The target is a YceI family protein from Bacteroidota.

Target sequence: MKSKSGWLTTLLLIAATSLVLAQQNVGGGQAKKWIISKNSSLSVNGTTNVNKFSCAVPNYDQVDTLTLSKSKTDNGIILSGSVTLSINAFDCHNSGMTSQLRKTLNEKQFPVLRIKFLSLNKMPVLNAKAEAITGLVEIKIAGVSKRFEVNYQITQTDQKNIRLLGSRYVNFSDFNLVPPSKLGGMIKARDQLSVDFQLNMTVMN

Starting nanobody, numbered sequentially along the chain: QVQLQESGGGLVQPGGSLRLSCAASGTDYVPFMLGWYRQAPGKERELVASITRGGRTNYAESVEGRFTISRDNVKNTLYLQMNSLKPEDTAMYYCRDFDEDSWGQGTQVTVSS

Here is the predicted structure of the unmutated complex.
């Protein structure tokens, strides 16, 4: 006569592993997914002691998603996903400046810039009026990762289309970088940069 | 953290071919940029090839036309097809995830007559 205790022990072990795997899915409620369109862009804007500069990636050359959900454990708002760019995709509209940017960012060793989305401060109310929201991101440049609070403006212009504008000041020194200079130091970039991005996204379920 | 496991190295005669693989595990994302590096004895580690998630490639001049980098984003696996191998290609070959700055343990490629 088979003992049922051995089957209960096996089921408990299977159930325990299943519960652990299920609980690793921390998202609560129905998650919303947004596909990042290729016409999305990112720019880095700064100043020198004599002028301004702007370096941009005008198009996003892959398909990525952002996922918006509510945490079951603390009702926090999770925004997850990443925007990742090749440093060599930046164009400063001047070949000398573009080359200087790549050198300053140590592109040869660290060819990737990444913005990893972590959270929003509230659940967005998506409609035609732009809504100001903040959120936490992790920015990685030149092998250094740091967390920042980013200011967003989020608009849903129709049932399918969402635009997210993100903006944050950072410093070269936040990433252990030295601002570039020219002419023996007579022209120097300031430490502060503005990282600005526009994510044009489509809704999926 | 992503875990990277290389395979496919070995001993081959000049003019021969090998196919390296690197399985990426321990993550639920598909890395944006992956690449192969190599290090010969007494030399610094050098980039061999890289590839983005969208398929944009970059090759070192020394291997262009002979090596082909590719990836399978469903399996999360990186490949290096190495043709027309030369003795100077002898090295330990490493897989790198540029997003996390993670490295594999390496697989040895030896090209010897």
């Amino acid at each position: 006569m088979k003992s049922k205790s051995g089957w209960l022990t096996t089921l408990l072990l299977i159930a325990a592993t299943s519960l652990v795997l299920a609980q690793q899915n921390v998202g609560g409620g129905q998650a919303k997914k947004w596909i990042i369109s290729k016409n999305s862009s990112l720019s880095v804007n700064g100043t020198t002691n004599v002028n301004k500069f702007s370096c941009a990636v005008p198009n996003y050359d892959q398909v990525d998603t952002l996922t918006l959900s509510k945490s079951k454990t603390d009702n926090g708002i999770i925004l997850s996903g990443s925007v990742t760019l090749s440093i060599n995709a930046f164009d400063c509209h001047n070949s000398g400046m573009t080359s200087q940017l790549r050198k300053t960012l140590n592109e040869k060793q660290f060819p990737v810039l990444r913005i990893k989305f972590l959270s929003l401060n509230k659940m967005p109310v998506l409609n035609a009026k732009a809504e100001a929201i903040t959120g936490l991101v992790e920015i990685k440049i030149a092998g250094v990762s740091k967390r920042f609070e980013v200011n967003y403006q989020i608009t849903q212009t129709d049932q399918k289309n969402i635009r997210l504008l993100g903006s944050r000041y950072v410093n070269f020194s936040d990433f252990n970088l030295v601002p570039p200079s020219k002419l023996g130091g007579m022209i120097k970039a300031r430490d502060q940069l503005s990282v600005d991005f526009q994510l044009n996204m489509t809704v999926m379920n | 953290q992503v875990q990277l496991q290389e395979s496919g190295g070995g001993l081959v005669q000049p003019g021969g071919s090998l196919r390296l693989s690197c399985a990426a595990s321990g993550t639920d994302y598909v890395p944006f940029m992956l690449g192969w590096y190599r290090q010969a004895p007494g030399k610094e580690r050098e980039l061999v090839a890289s590839i983005t998630r969208g398929g944009r490639t970059n090759y070192a001049e020394s291997v262009e036309g002979r090596f082909t980098i590719s990836r399978d984003n469903v399996k999360n696996t990186l490949y290096l097809q190495m043709n027309s191998l030369k003795p100077e290609d002898t090295a330990m070959y490493y897989c790198r995830d540029f997003d996390e700055d993670s490295w594999g343990q390496g697989t040895q490629v030896t090209v010897s007559s």

All structures here were computed, and every effect on binding is a prediction from the modelled interface rather than a measurement.

## Lysine at 101

Due to the mutation of aspartate 101 to lysine in the nanobody's CDR3, the predicted interaction was undermined. In the parent, the starting nanobody, Asp101 rested against the target's Phe110 and formed a salt bridge with its Lys140. The mutant could not be placed reliably, but putting one positive charge beside another was a likely problem.

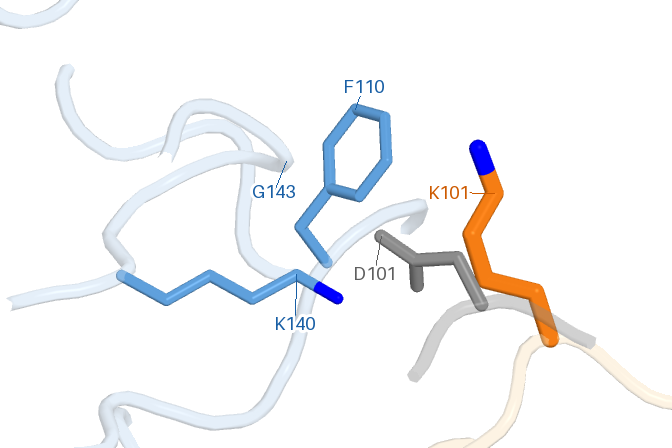
Aspartate 101 to lysine, with the old side chain gray, the new one orange, and target residues Phe110, Lys140 and Gly143 blue. Dashes in these pictures mark polar contacts in a single prediction; only those that persist from model to model count as bonds in the text.

## Leucine at 53

Under the CDR2 mutation of arginine 53 to leucine, predicted affinity went down. Arg53 had formed a salt bridge with the target's Asp64, which uncharged leucine cannot do. No dependable binding pose emerged.

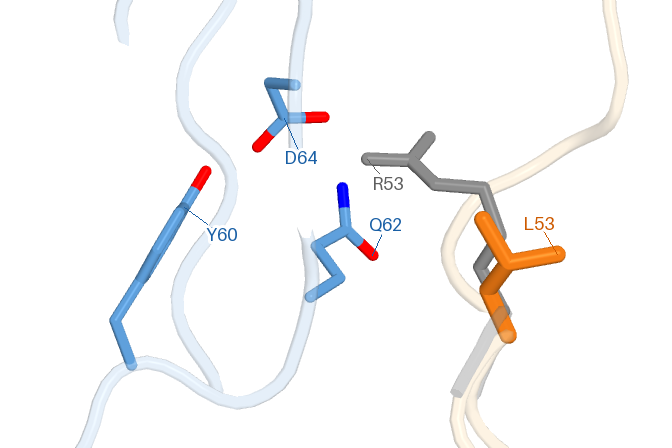
Arginine 53 to leucine, with the target's Tyr60, Gln62 and Asp64.

## Isoleucine at 32, threonine at 98

Once phenylalanine 32 was changed to isoleucine and phenylalanine 98 to threonine, the nanobody became a much weaker binder in the prediction. Phe32 in CDR1 had lain across the target's Gln62, Thr84, Leu85, Ser86 and Val112, while Phe98 in CDR3 met its Pro111. Smaller side chains may have covered less of this surface, but the pose was uncertain and neither mutation could be blamed alone.

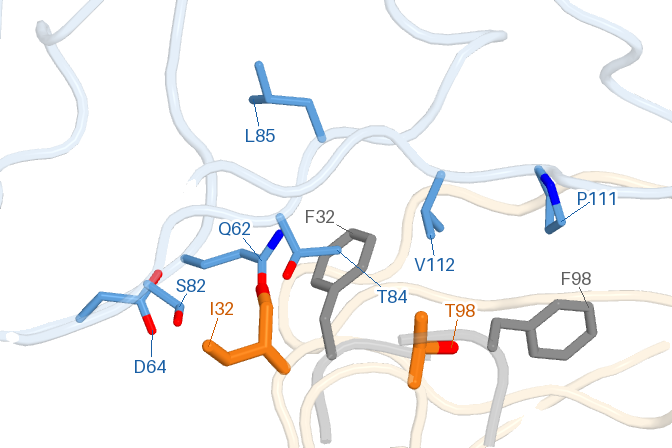
Phenylalanine 32 to isoleucine and phenylalanine 98 to threonine, near target residues including Gln62, Thr84, Pro111 and Val112.

## Aspartate at 100

Due to the CDR3 mutation of glutamate 100 to aspartate, the modelled interaction was weakened. Glu100 had made a salt bridge with the target's Arg114. Aspartate keeps the charge but is one carbon shorter, so reach may have mattered, though there was no reliable pose to confirm it.

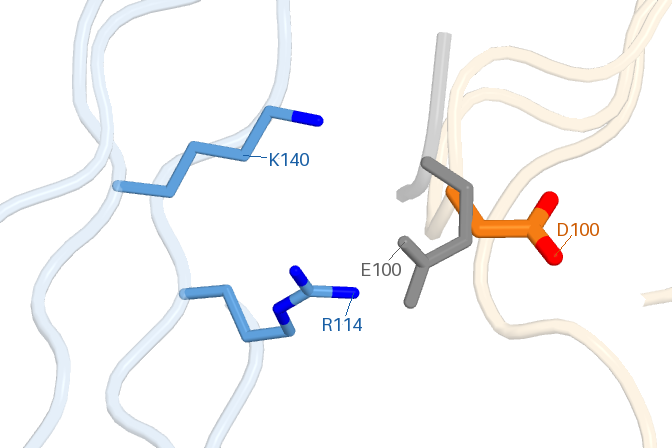
Glutamate 100 to aspartate, with the target's Arg114 and Lys140.

## Leucine at 33

Under the CDR1 mutation of methionine 33 to leucine, computed affinity fell. Met33 had nestled against the target's Pro111 and Val112. The mutant's placement was unclear, but branched leucine, though also hydrophobic, may have fitted less well than methionine's flexible chain.

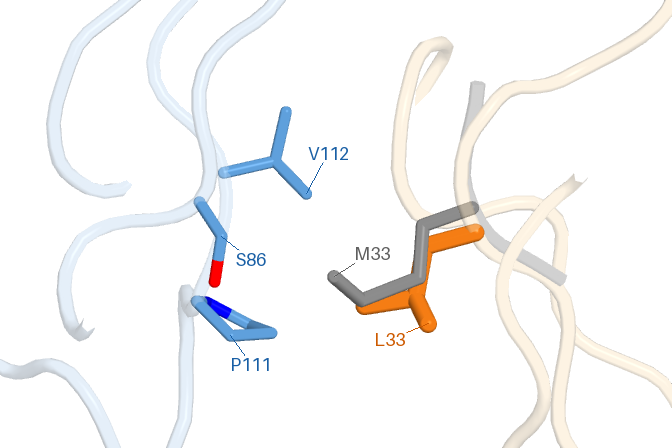
Methionine 33 to leucine, with the target's Ser86, Pro111 and Val112.

## Glycine at 53

Once arginine 53 was changed to glycine, the design became a far weaker predicted binder, with no trustworthy pose. Like leucine, glycine could not pair with the target's Asp64. Removing the side chain entirely and loosening the backbone might explain the larger drop.

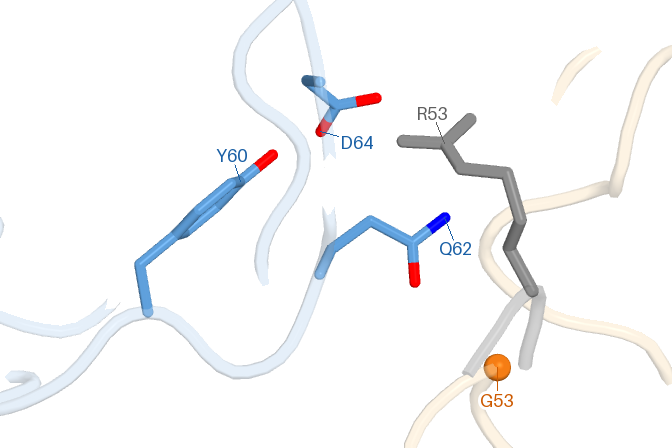
Arginine 53 to glycine, with the target's Tyr60, Gln62 and Asp64.

## Tyrosine at 56

Due to the CDR2 mutation of arginine 56 to tyrosine, the predicted interaction suffered. Arg56 had only grazed the target's Asn88 and the mutant's pose was unresolved, so the contacts did not explain the loss.

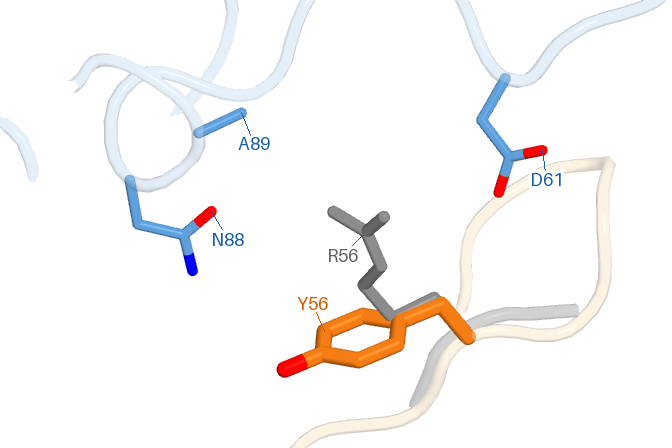
Arginine 56 to tyrosine, with the target's Asp61, Asn88 and Ala89.

## Lysine at 58

Under the CDR2 mutation of asparagine 58 to lysine, predicted affinity rose sharply, and this design became the parent. Neither side chain touched the target consistently, so no direct contact explained the gain.

The differences lay in CDR3. Phe98 now reached the target's Val112, and Asp99 hydrogen-bonded to the target's Thr84 and leaned on its Arg114. Meanwhile, Asp101 lost its salt bridge with the target's Lys140.

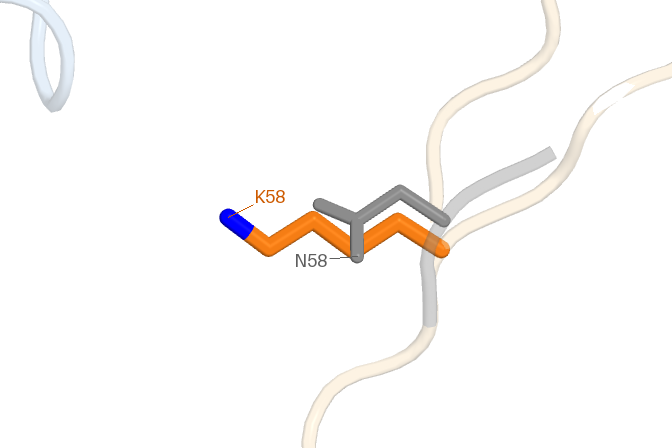
Asparagine 58 to lysine, with no target residue close enough to be drawn.

## Tyrosine at 101

Once aspartate 101 was changed to tyrosine, the Lys58 parent became a much weaker binder in the model. Asp101 had been only brushing the target's Phe110 and Lys140. Tyrosine settled against Phe110, but other contacts disappeared: the nanobody's Arg96 lost its hydrogen bond to the backbone of the target's Gln109, Phe98 left the target's Val112, and Asp99 let go of the target's Thr84. In this version of the loop, the ring seemed to fit at its neighbors' expense.

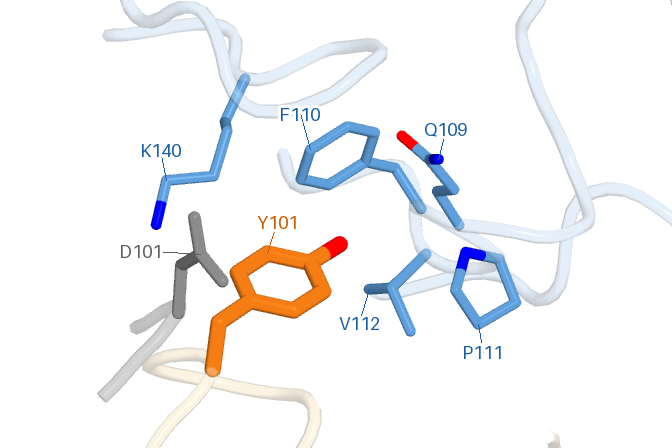
Aspartate 101 to tyrosine, near target residues including Gln109, Phe110 and Lys140.

## Isoleucine at 98

Due to the mutation of phenylalanine 98 to isoleucine, the computed interaction was badly undermined. Phe98 had packed against the target's Pro111 and Val112, and the mutant had no convincing pose. Isoleucine, like the threonine tried earlier, branches close to the backbone, a shape that may not have suited this spot.

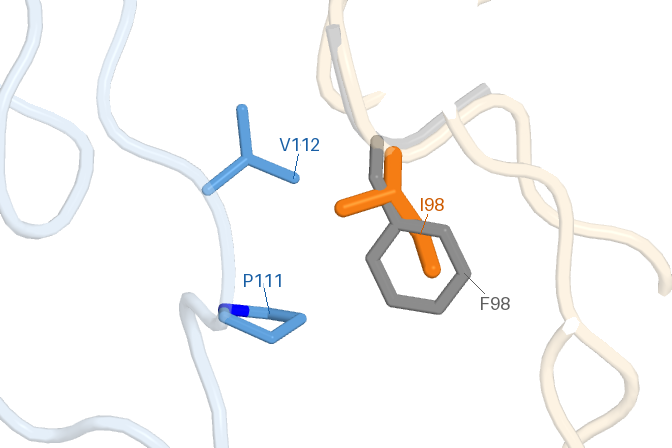
Phenylalanine 98 to isoleucine, with the target's Pro111 and Val112.

## Histidine at 100

Under the mutation of glutamate 100 to histidine, predicted affinity dropped steeply. Glu100 had made a salt bridge with the target's Arg114 and a backbone hydrogen bond with its Lys140. Histidine kept only a hydrogen bond to Arg114. The nanobody's Asp101 regained its salt bridge with the target's Lys140, but Asp99 lost hold of the target's Thr84 and Arg114. Together with the aspartate result, this suggested that position 100 needed both negative charge and length.

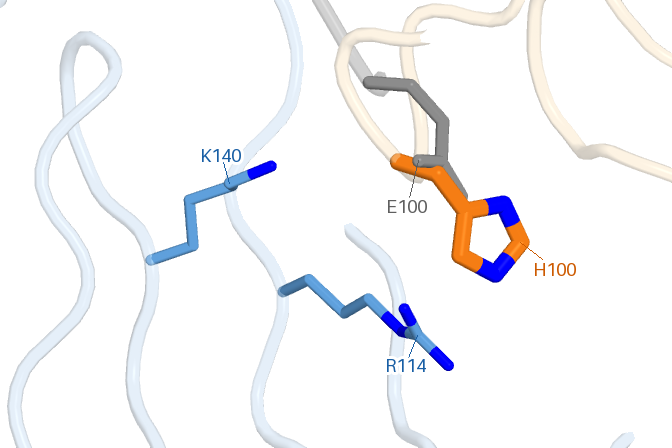
Glutamate 100 to histidine, with the target's Arg114 and Lys140.

## Glutamate at 99

Once aspartate 99 was changed to glutamate, the nanobody became a weaker predicted binder. Glutamate preserved the hydrogen bond to the target's Thr84 and the packing against its Arg114, adding a salt bridge with Arg114 and a backbone hydrogen bond to its Lys140. However, the nanobody's Glu100 lost its own backbone bond to that lysine, and Phe98 slipped off the target's Val112. The longer side chain may have unsettled the loop more than the new bonds repaid.

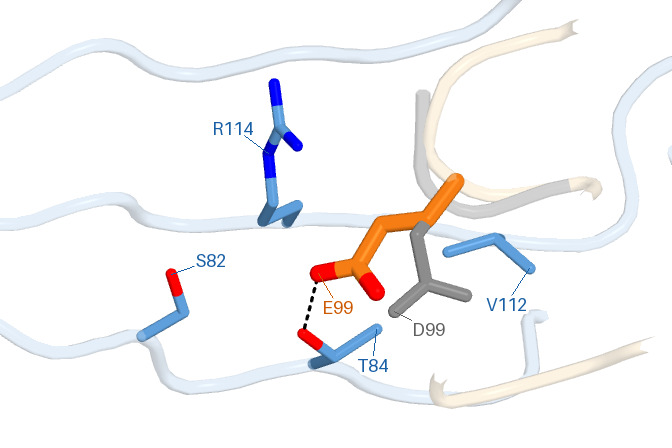
Aspartate 99 to glutamate, with the target's Ser82, Thr84, Val112 and Arg114.

## Asparagine at 98

Due to the mutation of phenylalanine 98 to asparagine, the predicted interaction was reinforced, and this design replaced the parent. Asn98 kept the contact with the target's Pro111 but not with its Val112.

Elsewhere, Lys58 now formed a salt bridge with the target's Glu107, and Asp101 packed against the target's Phe110. Asp99 traded its contacts with the target's Thr84 and Arg114 for a backbone hydrogen bond to Lys140. A compact side chain without isoleucine's branching near the backbone may have let the nanobody seat differently.

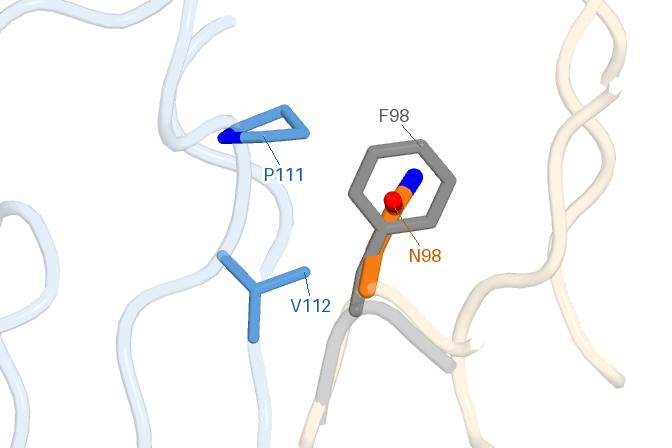
Phenylalanine 98 to asparagine, with the target's Pro111 and Val112.

## Serine at 54, tyrosine at 101

Under the mutations of glycine 54 to serine and aspartate 101 to tyrosine, modelled affinity went up, and both joined Lys58 and Asn98 in the new parent. In CDR2, Ser54 packed against the target's Asp61, which glycine had scarcely reached.

Asp101 had been contacting the target's Phe110 and forming a salt bridge with its Lys140. Tyr101 spread across the target's Phe110, Pro111, Lys140 and Gly143 and hydrogen-bonded to the backbone of its Val112, while the nanobody's Glu100 took over the salt bridge. The same tyrosine had fared badly beside Phe98, so Asn98 may have made room for it. With Ser54 arriving at the same time, though, the credit could not be divided.

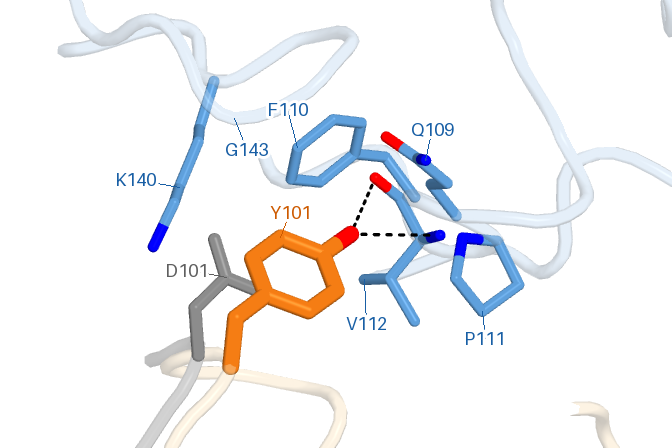
Aspartate 101 to tyrosine, near target residues including Phe110, Pro111, Val112, Lys140 and Gly143.

## Glutamine at 32 and 58

Once phenylalanine 32 and lysine 58 were both changed to glutamine, the design became a far weaker binder in the prediction. Gln32 still met the target's Gln62 and Thr84 and hydrogen-bonded to its Asp64, but no longer covered Leu85, Ser86 or Val112. Gln58 exchanged the salt bridge with the target's Glu107 for a hydrogen bond to its Asn88.

Arg53 also gained a hydrogen bond to the backbone of the target's Val63, and Tyr101 packed against the target's Val112. These additions apparently could not offset the lost ring and charge, though either mutation might have dominated.

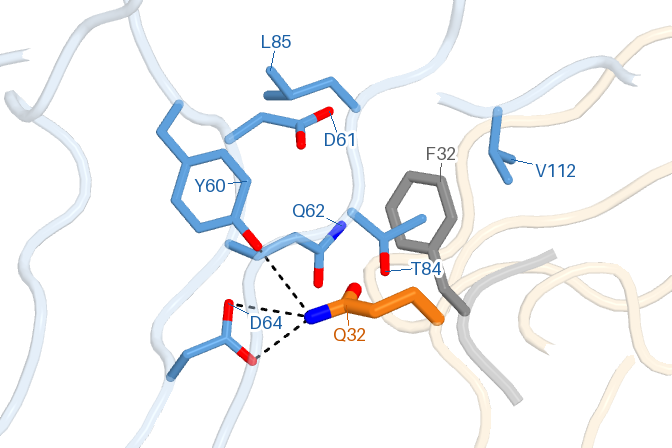
Phenylalanine 32 to glutamine, near target residues including Gln62, Asp64, Thr84, Leu85 and Val112.

## Tyrosine at 32

Due to the mutation of phenylalanine 32 to tyrosine, contacts shifted but predicted binding stayed about the same, and the parent was kept. The ring still covered the target's Gln62, Thr84, Leu85 and Val112, while packing against its Ser86 gave way to hydrogen bonds with that residue's side chain and backbone. Tyr101 lost its packing against the target's Lys140. New hydrogen bonds often bring little gain, since they replace bonds to water.

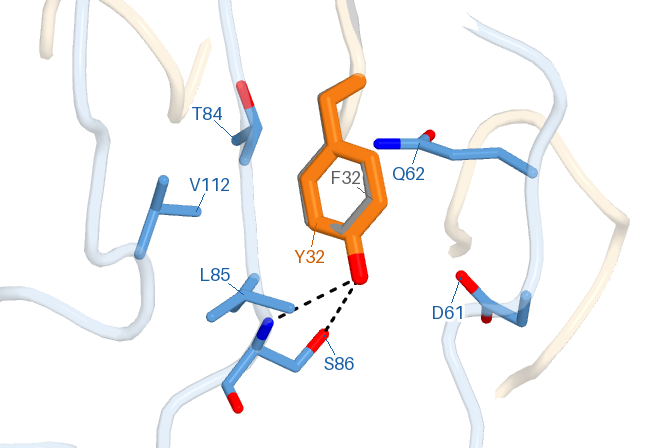
Phenylalanine 32 to tyrosine, near target residues including Gln62, Thr84, Leu85, Ser86 and Val112.

## Leucine at 32, tyrosine at 96

Under the mutations of phenylalanine 32 to leucine and arginine 96 to tyrosine, computed affinity fell heavily. They removed the broadly packed CDR1 ring and the CDR3 arginine that hydrogen-bonded to the backbone of the target's Gln109. Either loss could have been responsible, and the complex was too uncertain to show new contacts.

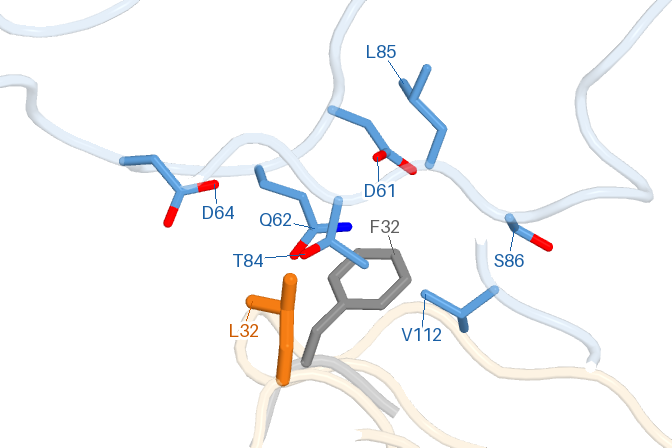
Phenylalanine 32 to leucine, near target residues including Gln62, Thr84, Leu85, Ser86 and Val112.

## Asparagine at 33, methionine at 101

Once methionine 33 was changed to asparagine and tyrosine 101 to methionine, the nanobody became a much weaker predicted binder, with no settled pose. Met33 had packed against the target's Ser86, Pro111 and Val112, and Tyr101 had also met Pro111 while bonding to the Val112 backbone. Asparagine is shorter and more polar than methionine, and methionine lacks tyrosine's ring and hydroxyl. Both may have loosened the grip on this patch, but their effects were not separated.

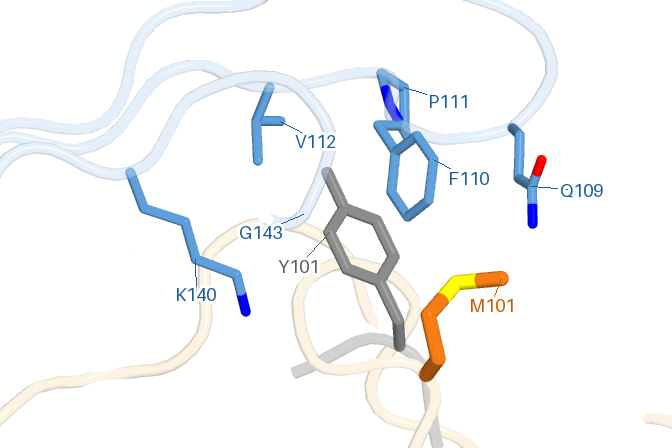
Tyrosine 101 to methionine, near target residues including Phe110, Pro111, Val112 and Lys140.

## What the target wants

The best design carried four mutations: glycine 54 to serine, asparagine 58 to lysine, phenylalanine 98 to asparagine and aspartate 101 to tyrosine. It was predicted to bind far better than the starting nanobody, with a confidently modelled interface.

Final sequence: QVQLQESGGGLVQPGGSLRLSCAASGTDYVPFMLGWYRQAPGKERELVASITRSGRTKYAESVEGRFTISRDNVKNTLYLQMNSLKPEDTAMYYCRDNDEYSWGQGTQVTVSS

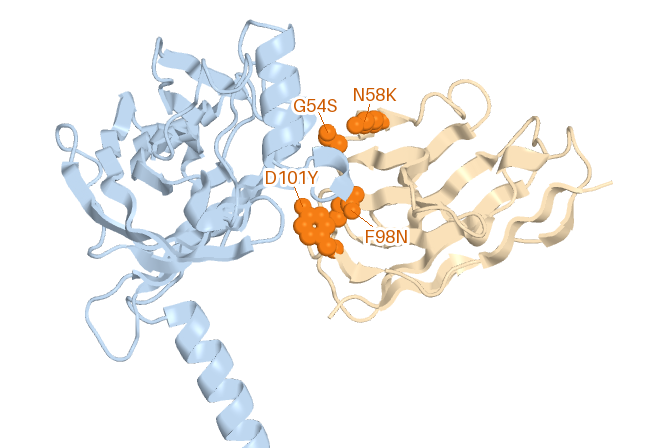
The final complex, with the target pale blue, the nanobody pale orange, and side chains that differ from the start as orange spheres.

The predictions favored close packing around the target's Pro111 and Val112. On the nanobody, that meant an aromatic ring at 32, either phenylalanine or tyrosine, with methionine at 33 and compact asparagine at 98. Tyrosine at 101 was favored only in the company of Asn98 and Ser54.

Around this patch, they favored matching charges. The nanobody's Arg53, Arg56 and Lys58 paired with the target's Asp64, Asp61 and Glu107, respectively, and its Glu100 reached the target's Arg114 and Lys140. Arg96 and Asp99 added hydrogen bonds involving the backbone, to the target's Gln109 and Lys140.

The predictions disfavored removing the CDR2 arginines, branching at 33, isoleucine at 98, a longer acid at 99, a shorter or neutral residue at 100, and lysine at 101. Nonaromatic residues at 32 also fared badly, though they were only tried alongside other mutations. An added contact was most promising when the rest of the interface could accommodate it.